# Reading a nanobody interface against a Legionella coiled coil

The target is a coiled-coil protein from Legionella, possibly just one domain of it.

Target: MPLFTWGTLHEIGVVLSGWELNNLIKLNITLGSHFLNLENRLIAAEDEMQLLKQSNAQALTPEEQKRLEELKRTINNIDSEKKRCVPELNLISRLIETKKNQEQYWENLNLKKESQFNPGAGG

Starting nanobody: DVQLQESGGGLVQAGGSLRLSCAASGSTEDFDTEGWWRQAPGKEREFVARIINTPYKWLADSVKGRFTISIDSAENTLALQMNRLKPEDTAVYYCFANESFSYWGQGTQVTVSS

The predicted pose of the binder on its target:
């Protein structure tokens, strides 16, 4: 389940643009960890499906056929959730980059002011 | 119908660098994600790096600051630049791409000697 089920991507972006950098970073870690979990589960399901097909090249038992259908459903559900997460991950990453650039800009301005006040300190 | 082929692996001394490349054939413009995973002997496959809808990139904590992932869309290749290599980076490295289904390369061995 994606973390942002309460609004459009635009509405989510407006709200998050007001967040502090540290909170955006925490959210990115949470979303990134969730996405990695989805990838791990997808890979595991695909691996099991491949093993079923290889070990039973001619015919699957009724139980194996039922398991194959469960794996197909699992893969489809994970794919759908991954697709919903991708725009959110991209949005959070862009917002974090913007906030970092803003903070670096202000830090650089402060260093220039200190250098002008203390000309011998940089030497 | 998508085929991925890695290149650039090999033996390198600790502190050295390698550049892995992955060539894709077939329909590659529709991938949601592309990336690199690795598997050391006796370990499960682990995530190394991913790109989602270029240029948004994610790297595993263990390789941040040392590895860089990039795509050359004109050449349809995915690259992994690996700097300051450590013996712990020794593994088979797999190119990975996903849309509705996952595609994997055959793997390329990277060995980092101490």
């Amino acid at each position: 389940m994606p973390l942002f089920t309460w609004g459009t991507l635009h509405e989510i972006g407006v709200v998050l643009s007001g967040w502090e950098l540290n909170n955006l970073i925490k959210l990115n870690i949470t979303l990134g960890s969730h996405f990695l979990n989805l990838e791990n589960r997808l890979i595991a399901a695909e691996d099991e499906m491949q093993l079923l097909k290889q070990s039973n090249a001619q015919a699957l038992t009724p139980e194996e056929q039922k398991r194959l259908e469960e794996l197909k459903r699992t893969i489809n559900n994970i794919d759908s959730e991954k697709k919903r997460c991708v725009p959110e991950l991209n949005l959070i990453s862009r917002l974090i980059e913007t906030k970092k650039n803003q903070e670096q800009y202000w830090e650089n301005l402060n260093l220039k002011k200190e250098s002008q006040f203390n000309p011998g300190a940089g030497g | 119908d998508v085929q991925l082929q890695e290149s650039g692996g090999g033996l390198v001394q600790a502190g050295g660098s390698l550049r892995l490349s992955c060539a894709a054939s077939g329909s590659t413009e529709d991938f949601d994600t592309e990336g690199w995973w690795r598997q050391a002997p006796g370990k499960e496959r682990e995530f190394v790096a991913r790109i989602i809808n270029t240029p948004y990139k994610w790297l595993a904590d263990s390789v941040k600051g040392r590895f860089t992932i990039s795509i050359d869309s004109a050449e349809n290749t995915l690259a992994l630049q690996m700097n300051r290599l450590k013996p712990e980076d020794t593994a088979v490295y797999y190119c990975f791409a996903n849309e509705s289904f996952s595609y994997w390369g055959q793997g390329t061995q990277v060995t980092v000697s101490s």

Residues are numbered sequentially along each chain, not by an antibody scheme. Every structure and binding change here is computed, and none is confirmed by measurement.

The nanobody lies across the target's helices. Its framework residues W37, F47 and W104 cover target L36 and I43, while R45 pairs with target D47. CDR1 sits by target F35 and K83, CDR2 stretches from target E39 to R94, and CDR3 meets target E46, K82 and K83.

Each mutant is built on the best design so far, the incumbent, and compared with it. All mutations are in the binder.

## 1. F101L and S102G

Does the F101L/S102G mutant enhance binding?

Prediction: No, it greatly reduces binding.

In the incumbent, CDR3's F101 rests against target E46, and S102 hydrogen-bonds to that glutamate through both backbone and side chain. Glycine has no hydroxyl to offer, which may matter, but the mutant cannot be placed reliably.

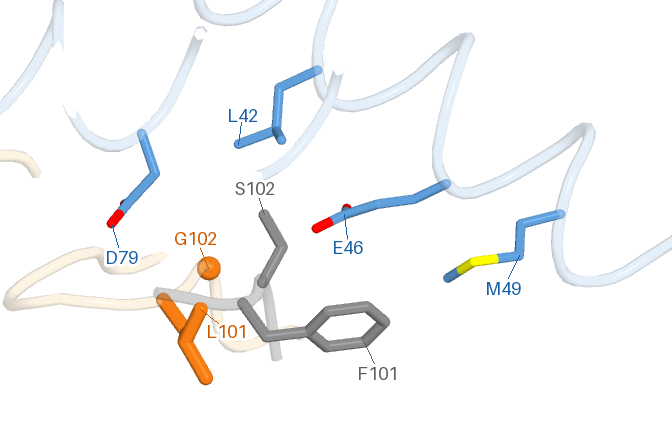
S102G and F101L near target L42, E46 and M49, with old side chains gray, new ones orange and target residues blue. These views use one predicted model apiece and draw its polar contacts as dashes; some don't hold up in repeat predictions, and the text doesn't count them.

## 2. N53L and N98K

Do N53L and N98K hurt or help?

Prediction: They hurt badly.

CDR2's N53 only grazes the target, while CDR3's N98 hydrogen-bonds to target K82. A lysine at 98 could repel that partner, though there is no dependable model to check.

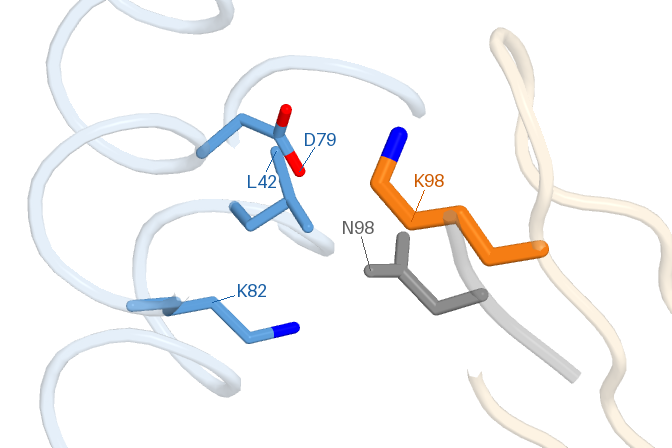
N98K with target L42, D79 and K82.

## 3. R50I and Y56D

Weaker or stronger: the binder with R50I and Y56D?

Prediction: Much weaker.

In CDR2, R50 lies on target F35 and forms a salt bridge with E39, and Y56 leans on target S93 and R94. The mutations remove both the positive charge and the ring, and no convincing binding mode emerges.

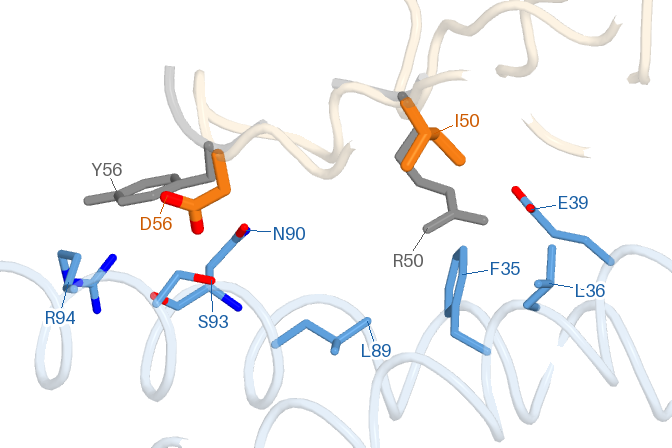
R50I and Y56D laid onto the earlier pose, near target F35, E39, S93 and R94.

## 4. T33S and P55I

Do T33S and P55I improve or worsen binding?

Prediction: They improve it.

Serine at CDR1 position 33 keeps threonine's contact with target F35 and adds a hydrogen bond to E39. In CDR2, I55 reaches target N90, where proline had no lasting contact. Nearby, Y56 takes over target L89 from W58, which moves to target I29. Either mutation could drive the gain, and both enter the new incumbent.

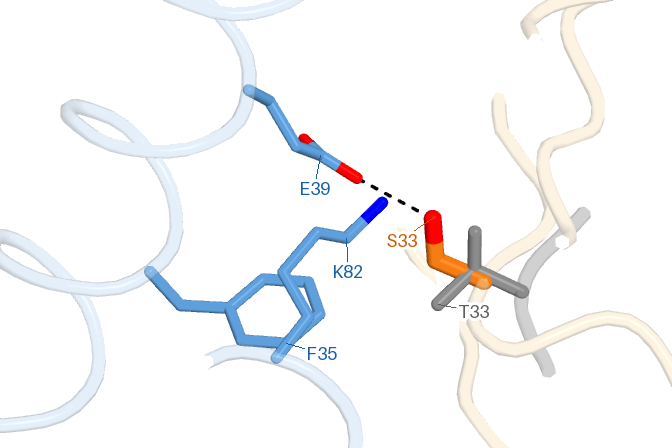
T33S with target F35, E39 and K82.

## 5. S100E and F101W

Does the S100E/F101W mutant enhance binding?

Prediction: No, binding is about the same.

CDR3's S100 makes only glancing contacts. Glutamate presses against target D79, bringing like charges together, while W101 adds target M49 to phenylalanine's contacts with E46 and I75. Repulsion and extra packing may cancel. The incumbent stays.

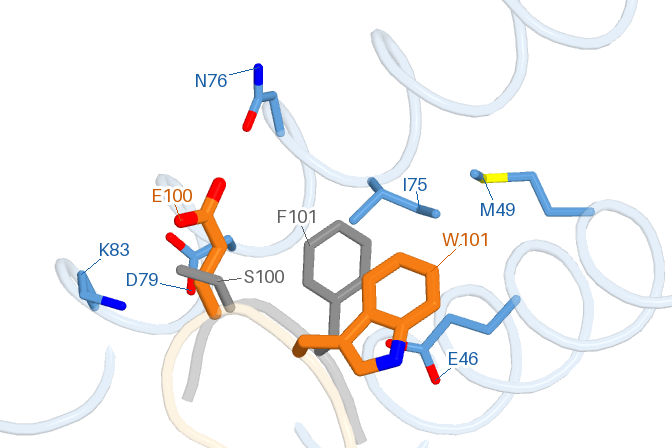
S100E and F101W with target E46, M49, I75 and D79.

## 6. D32K and S102R

Do D32K and S102R hurt or help?

Prediction: They hurt severely.

CDR1's D32 sits near target D79 but forms a salt bridge with K83, so reversing its charge could trade one repulsion for another. Arginine might seem to suit target E46, yet it replaces a compact hydrogen-bonding serine. The mutant has no trustworthy pose.

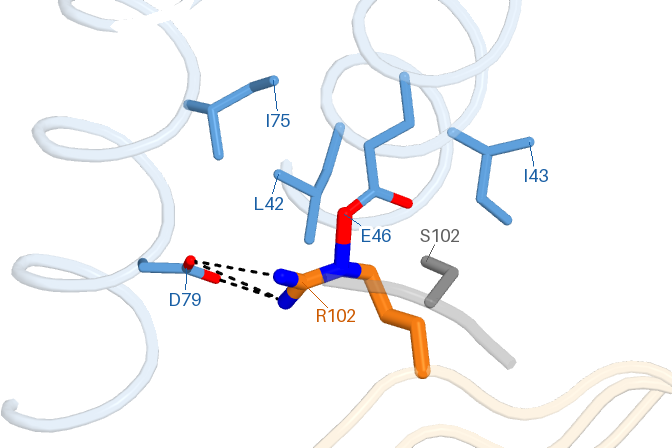
S102R with target L42, I43 and E46.

## 7. R50N and Y56F

Weaker or stronger: the binder with R50N and Y56F?

Prediction: Weaker.

N50 hydrogen-bonds to target E39 but gives up arginine's salt bridge and its packing on target F35 and L36. F56 still touches target N28 and L89 and adds G32, but lacks tyrosine's hydrogen bond to N28. Either loss could explain the drop.

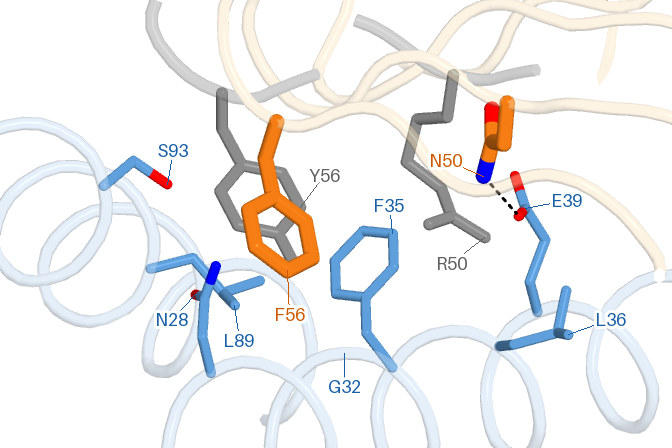
Y56F and R50N with target N28, F35, E39 and L89.

## 8. N98S and E99G

Do N98S and E99G improve or worsen binding?

Prediction: They improve it.

Asparagine at 98 bonds only to target K82, whereas serine bonds to both K82 and E39. G99 surrenders glutamate's salt bridge to target K83 but makes a backbone hydrogen bond to K82, and binder D32 gains a salt bridge to that lysine too. Smaller residues plausibly let CDR3 settle closer. Both mutations are carried forward.

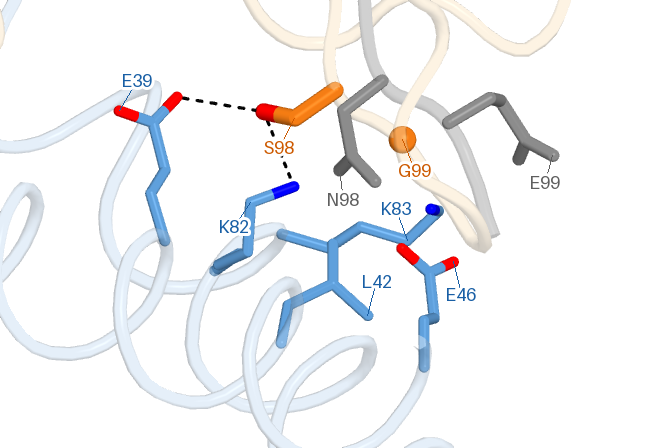
N98S and E99G with target E39, K82 and K83.

## 9. S33T and S100T

Does the S33T/S100T mutant enhance binding?

Prediction: No, it sharply reduces binding.

Each serine gains just a methyl group. Position 33 loses its hydrogen bond to target E39, and position 100 loses the one it now makes to target D79. The links from binder S98 to target E39 and from binder D32 and G99 to target K82 also disappear, suggesting a network with little spare room.

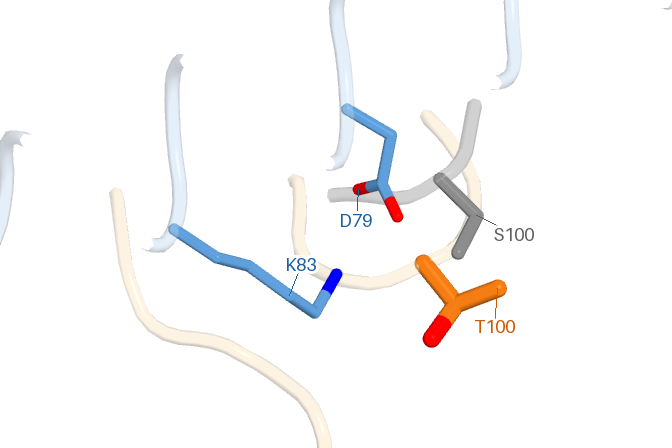
S100T with target D79 and K83.

## 10. R50M and S102W

Do R50M and S102W hurt or help?

Prediction: They hurt a great deal.

Methionine cannot reproduce R50's salt bridge to target E39, and tryptophan puts a bulky ring where serine holds target E46. With no credible complex, the two effects cannot be separated.

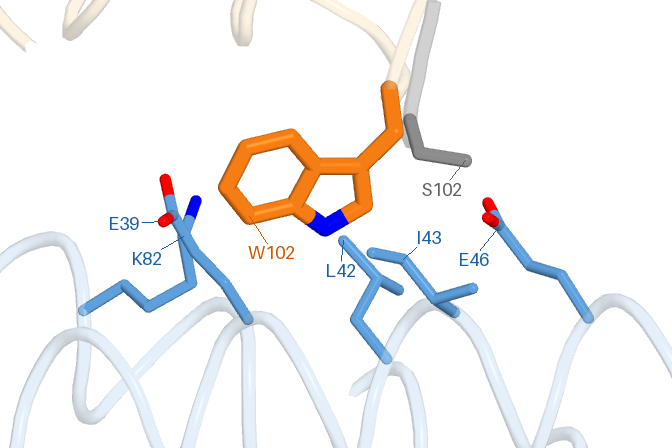
S102W laid onto the earlier pose, near target L42, I43 and E46.

## 11. D32Q and S102L

Weaker or stronger: the binder with D32Q and S102L?

Prediction: Far weaker.

Neutral Q32 avoids the repulsion from target D79 but forfeits salt bridges to K82 and K83. L102 nestles against target L42 and I43 instead of bonding to E46. The added hydrophobic contact apparently cannot repay those polar losses.

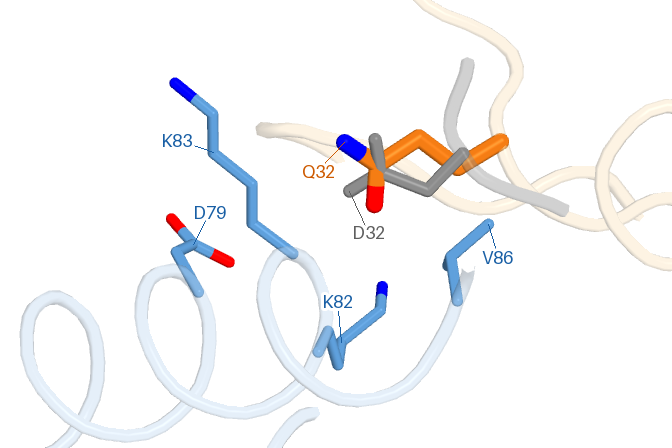
D32Q with target D79, K82 and K83.

## 12. Y56W and F101G

Do Y56W and F101G improve or worsen binding?

Prediction: They worsen it considerably.

W56 preserves the hydrogen bond to target N28 and the contact with L89. F101 only brushes the target in this incumbent, and glycine loses even that. Binder W37 and R50 come off target L36 and F35, respectively, but the local changes do little to explain so large a drop.

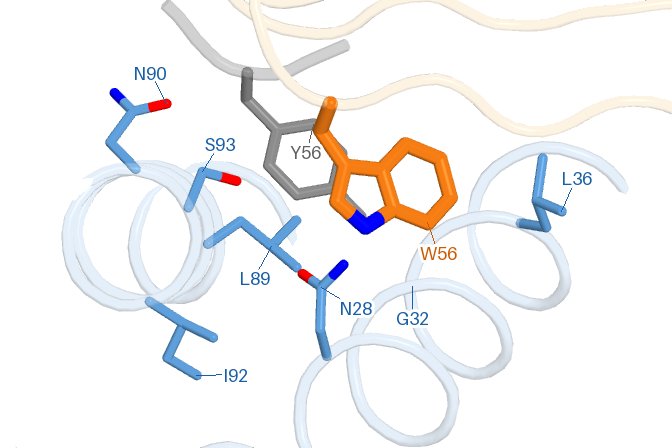
Y56W with target N28, G32 and L89.

## 13. N53G and W58I

Does the N53G/W58I mutant enhance binding?

Prediction: No, binding is essentially unaltered.

Position 53 remains marginal. At CDR2 position 58, isoleucine trades tryptophan's contacts with target N28 and I29 for one with L36. Gains and losses elsewhere seem to balance, and the incumbent stays.

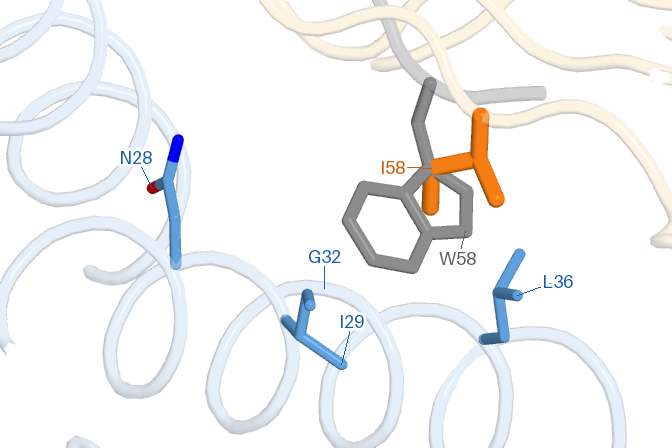
W58I with target N28, I29 and L36.

## 14. W58Y and S98T

Do W58Y and S98T hurt or help?

Prediction: They hurt substantially.

Y58 leaves target N28 and I29 and hydrogen-bonds to the target's own S33. T98 keeps serine's bonds to target E39 and K82, but binder F96 loses target I43 and binder R50 loses target F35. Extra bulk at 98 may disturb the fit, though the contacts leave the cause unclear.

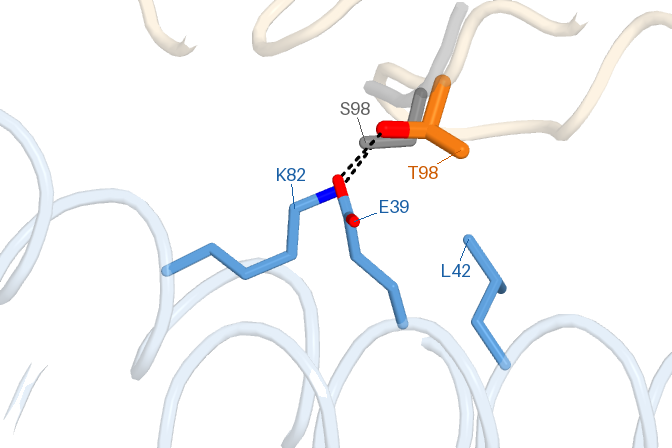
S98T with target E39, L42 and K82.

## 15. R50K and F96Y

Weaker or stronger: the binder with R50K and F96Y?

Prediction: Weaker.

Lysine keeps the salt bridge to target E39 but not arginine's packing on F35. In CDR3, Y96 covers target I43 as phenylalanine does, while binder D32 loses its bridge to target K83. Charge alone may not be enough at position 50.

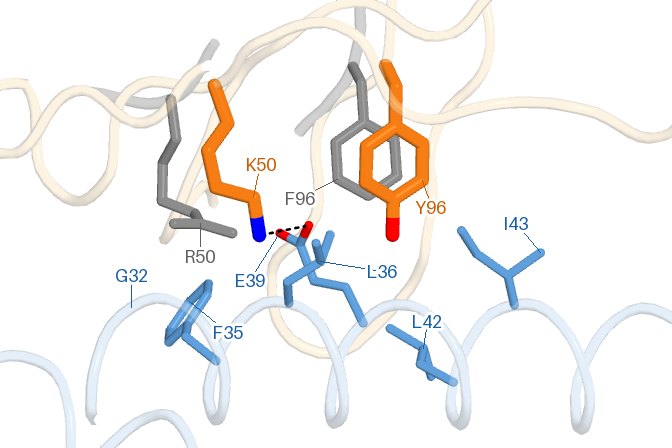
R50K and F96Y with target F35, E39 and I43.

## 16. S33T and I55L

Do S33T and I55L improve or worsen binding?

Prediction: They worsen it markedly.

L55 loosens isoleucine's contact with target N90 and loses the backbone hydrogen bond to S93. As in mutant 9, T33 withdraws from target F35 and E39, binder S98 loses target E39, and binder D32 loses target K82. That repetition points toward threonine, although it is never tested alone.

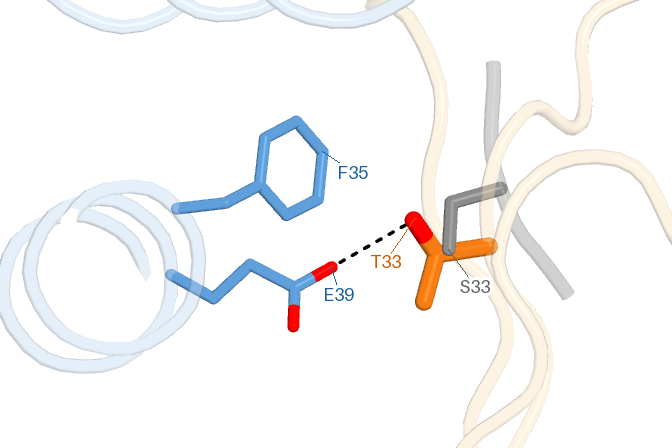
S33T with target F35 and E39.

## 17. D32I and S102K

Does the D32I/S102K mutant enhance binding?

Prediction: No, it strongly reduces binding.

I32 exchanges two salt bridges for packing on target F35, V86 and L89, and K102 replaces serine's hydrogen bonds to target E46 with a salt bridge. These look attractive, but the binder shifts, pulling its R50 and I52 off target F35 and its W37 off target L36. The new contacts seem to cost the original fit.

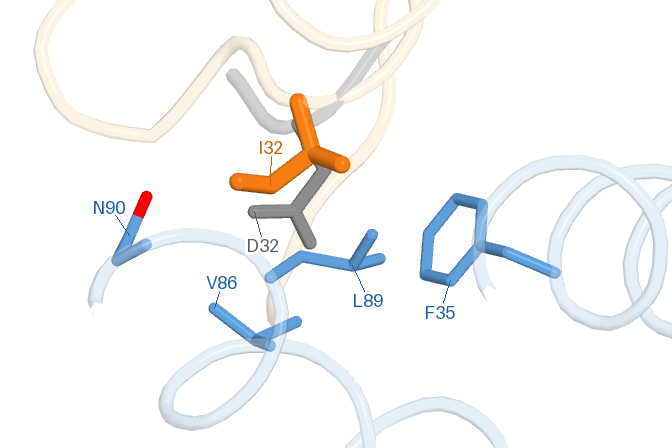
D32I with target F35, V86 and L89, the old binder laid onto the new pose.

## 18. S33Y and Y56F

Do S33Y and Y56F hurt or help?

Prediction: They hurt heavily.

Y33 keeps serine's partners, target F35 and E39, and adds a hydrogen bond to K82. However, neighboring binder D32 loses both salt bridges, perhaps displaced by the ring. F56 leaves target N28 and L89 for S93 and R94.

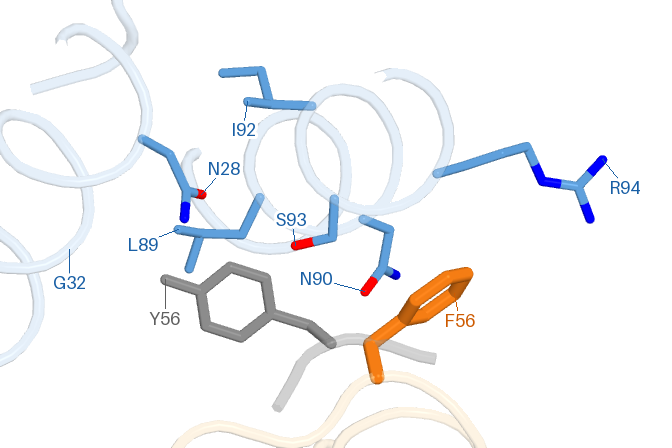
Y56F with target N28, L89, S93 and R94.

## 19. D32Y and S33R

Weaker or stronger: the binder with D32Y and S33R?

Prediction: Much weaker.

Two large residues replace the aspartate that pairs with target K82 and K83 and the serine that bonds to target E39. Crowding and lost charge pairing are plausible causes, but the mutant's placement is too uncertain to say.

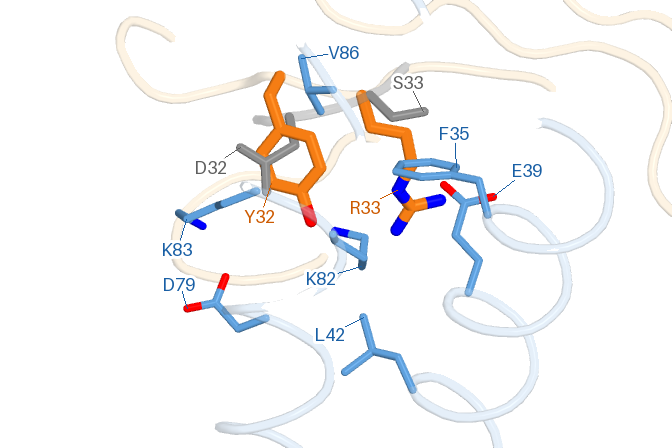
D32Y and S33R laid onto the earlier pose, near target F35, E39, K82 and K83.

## What this target wants

The best design is mutant 8, carrying T33S, P55I, N98S and E99G. It is predicted to bind far better than the start, with a moderately confident interface.

Final nanobody: DVQLQESGGGLVQAGGSLRLSCAASGSTEDFDSEGWWRQAPGKEREFVARIINTIYKWLADSVKGRFTISIDSAENTLALQMNRLKPEDTAVYYCFASGSFSYWGQGTQVTVSS

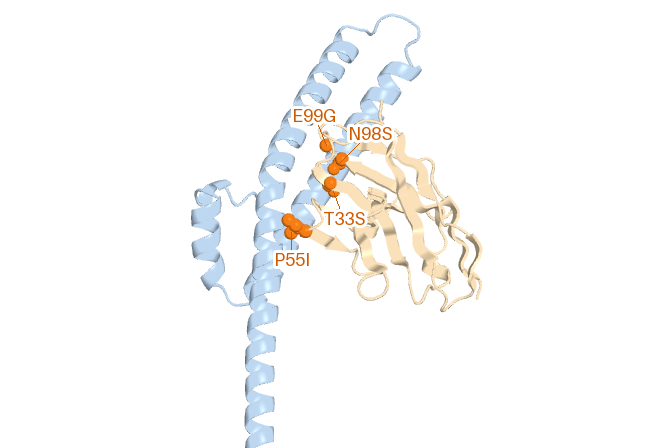
The final complex, target pale blue and binder pale orange, with side chains that differ from the start as orange spheres.

Because the mutations come in pairs, preferences at single positions are inferences. The predictions favor small residues around target E39 and K82: serine at binder positions 33 and 98, and glycine at 99. They also favor an aspartate at 32 for target K82 and K83, an arginine at 50 for target E39 and F35, and a serine at 102 for target E46.

Around this polar center, binder W37, F47, I52, F96 and W104 cover the target's hydrophobic F35, L36, I43 and V86. Binder I55 meets target N90 and S93, and binder Y56 offers a hydroxyl to target N28 and a ring to L89. Positions 53, 58, 100 and 101 tolerate some replacements, but not every pairing.

The predictions argue against extra bulk at 33 or 98, even a methyl group, and against replacing D32, R50 or S102. A new contact seems worth little here if it unsettles the ones already in place.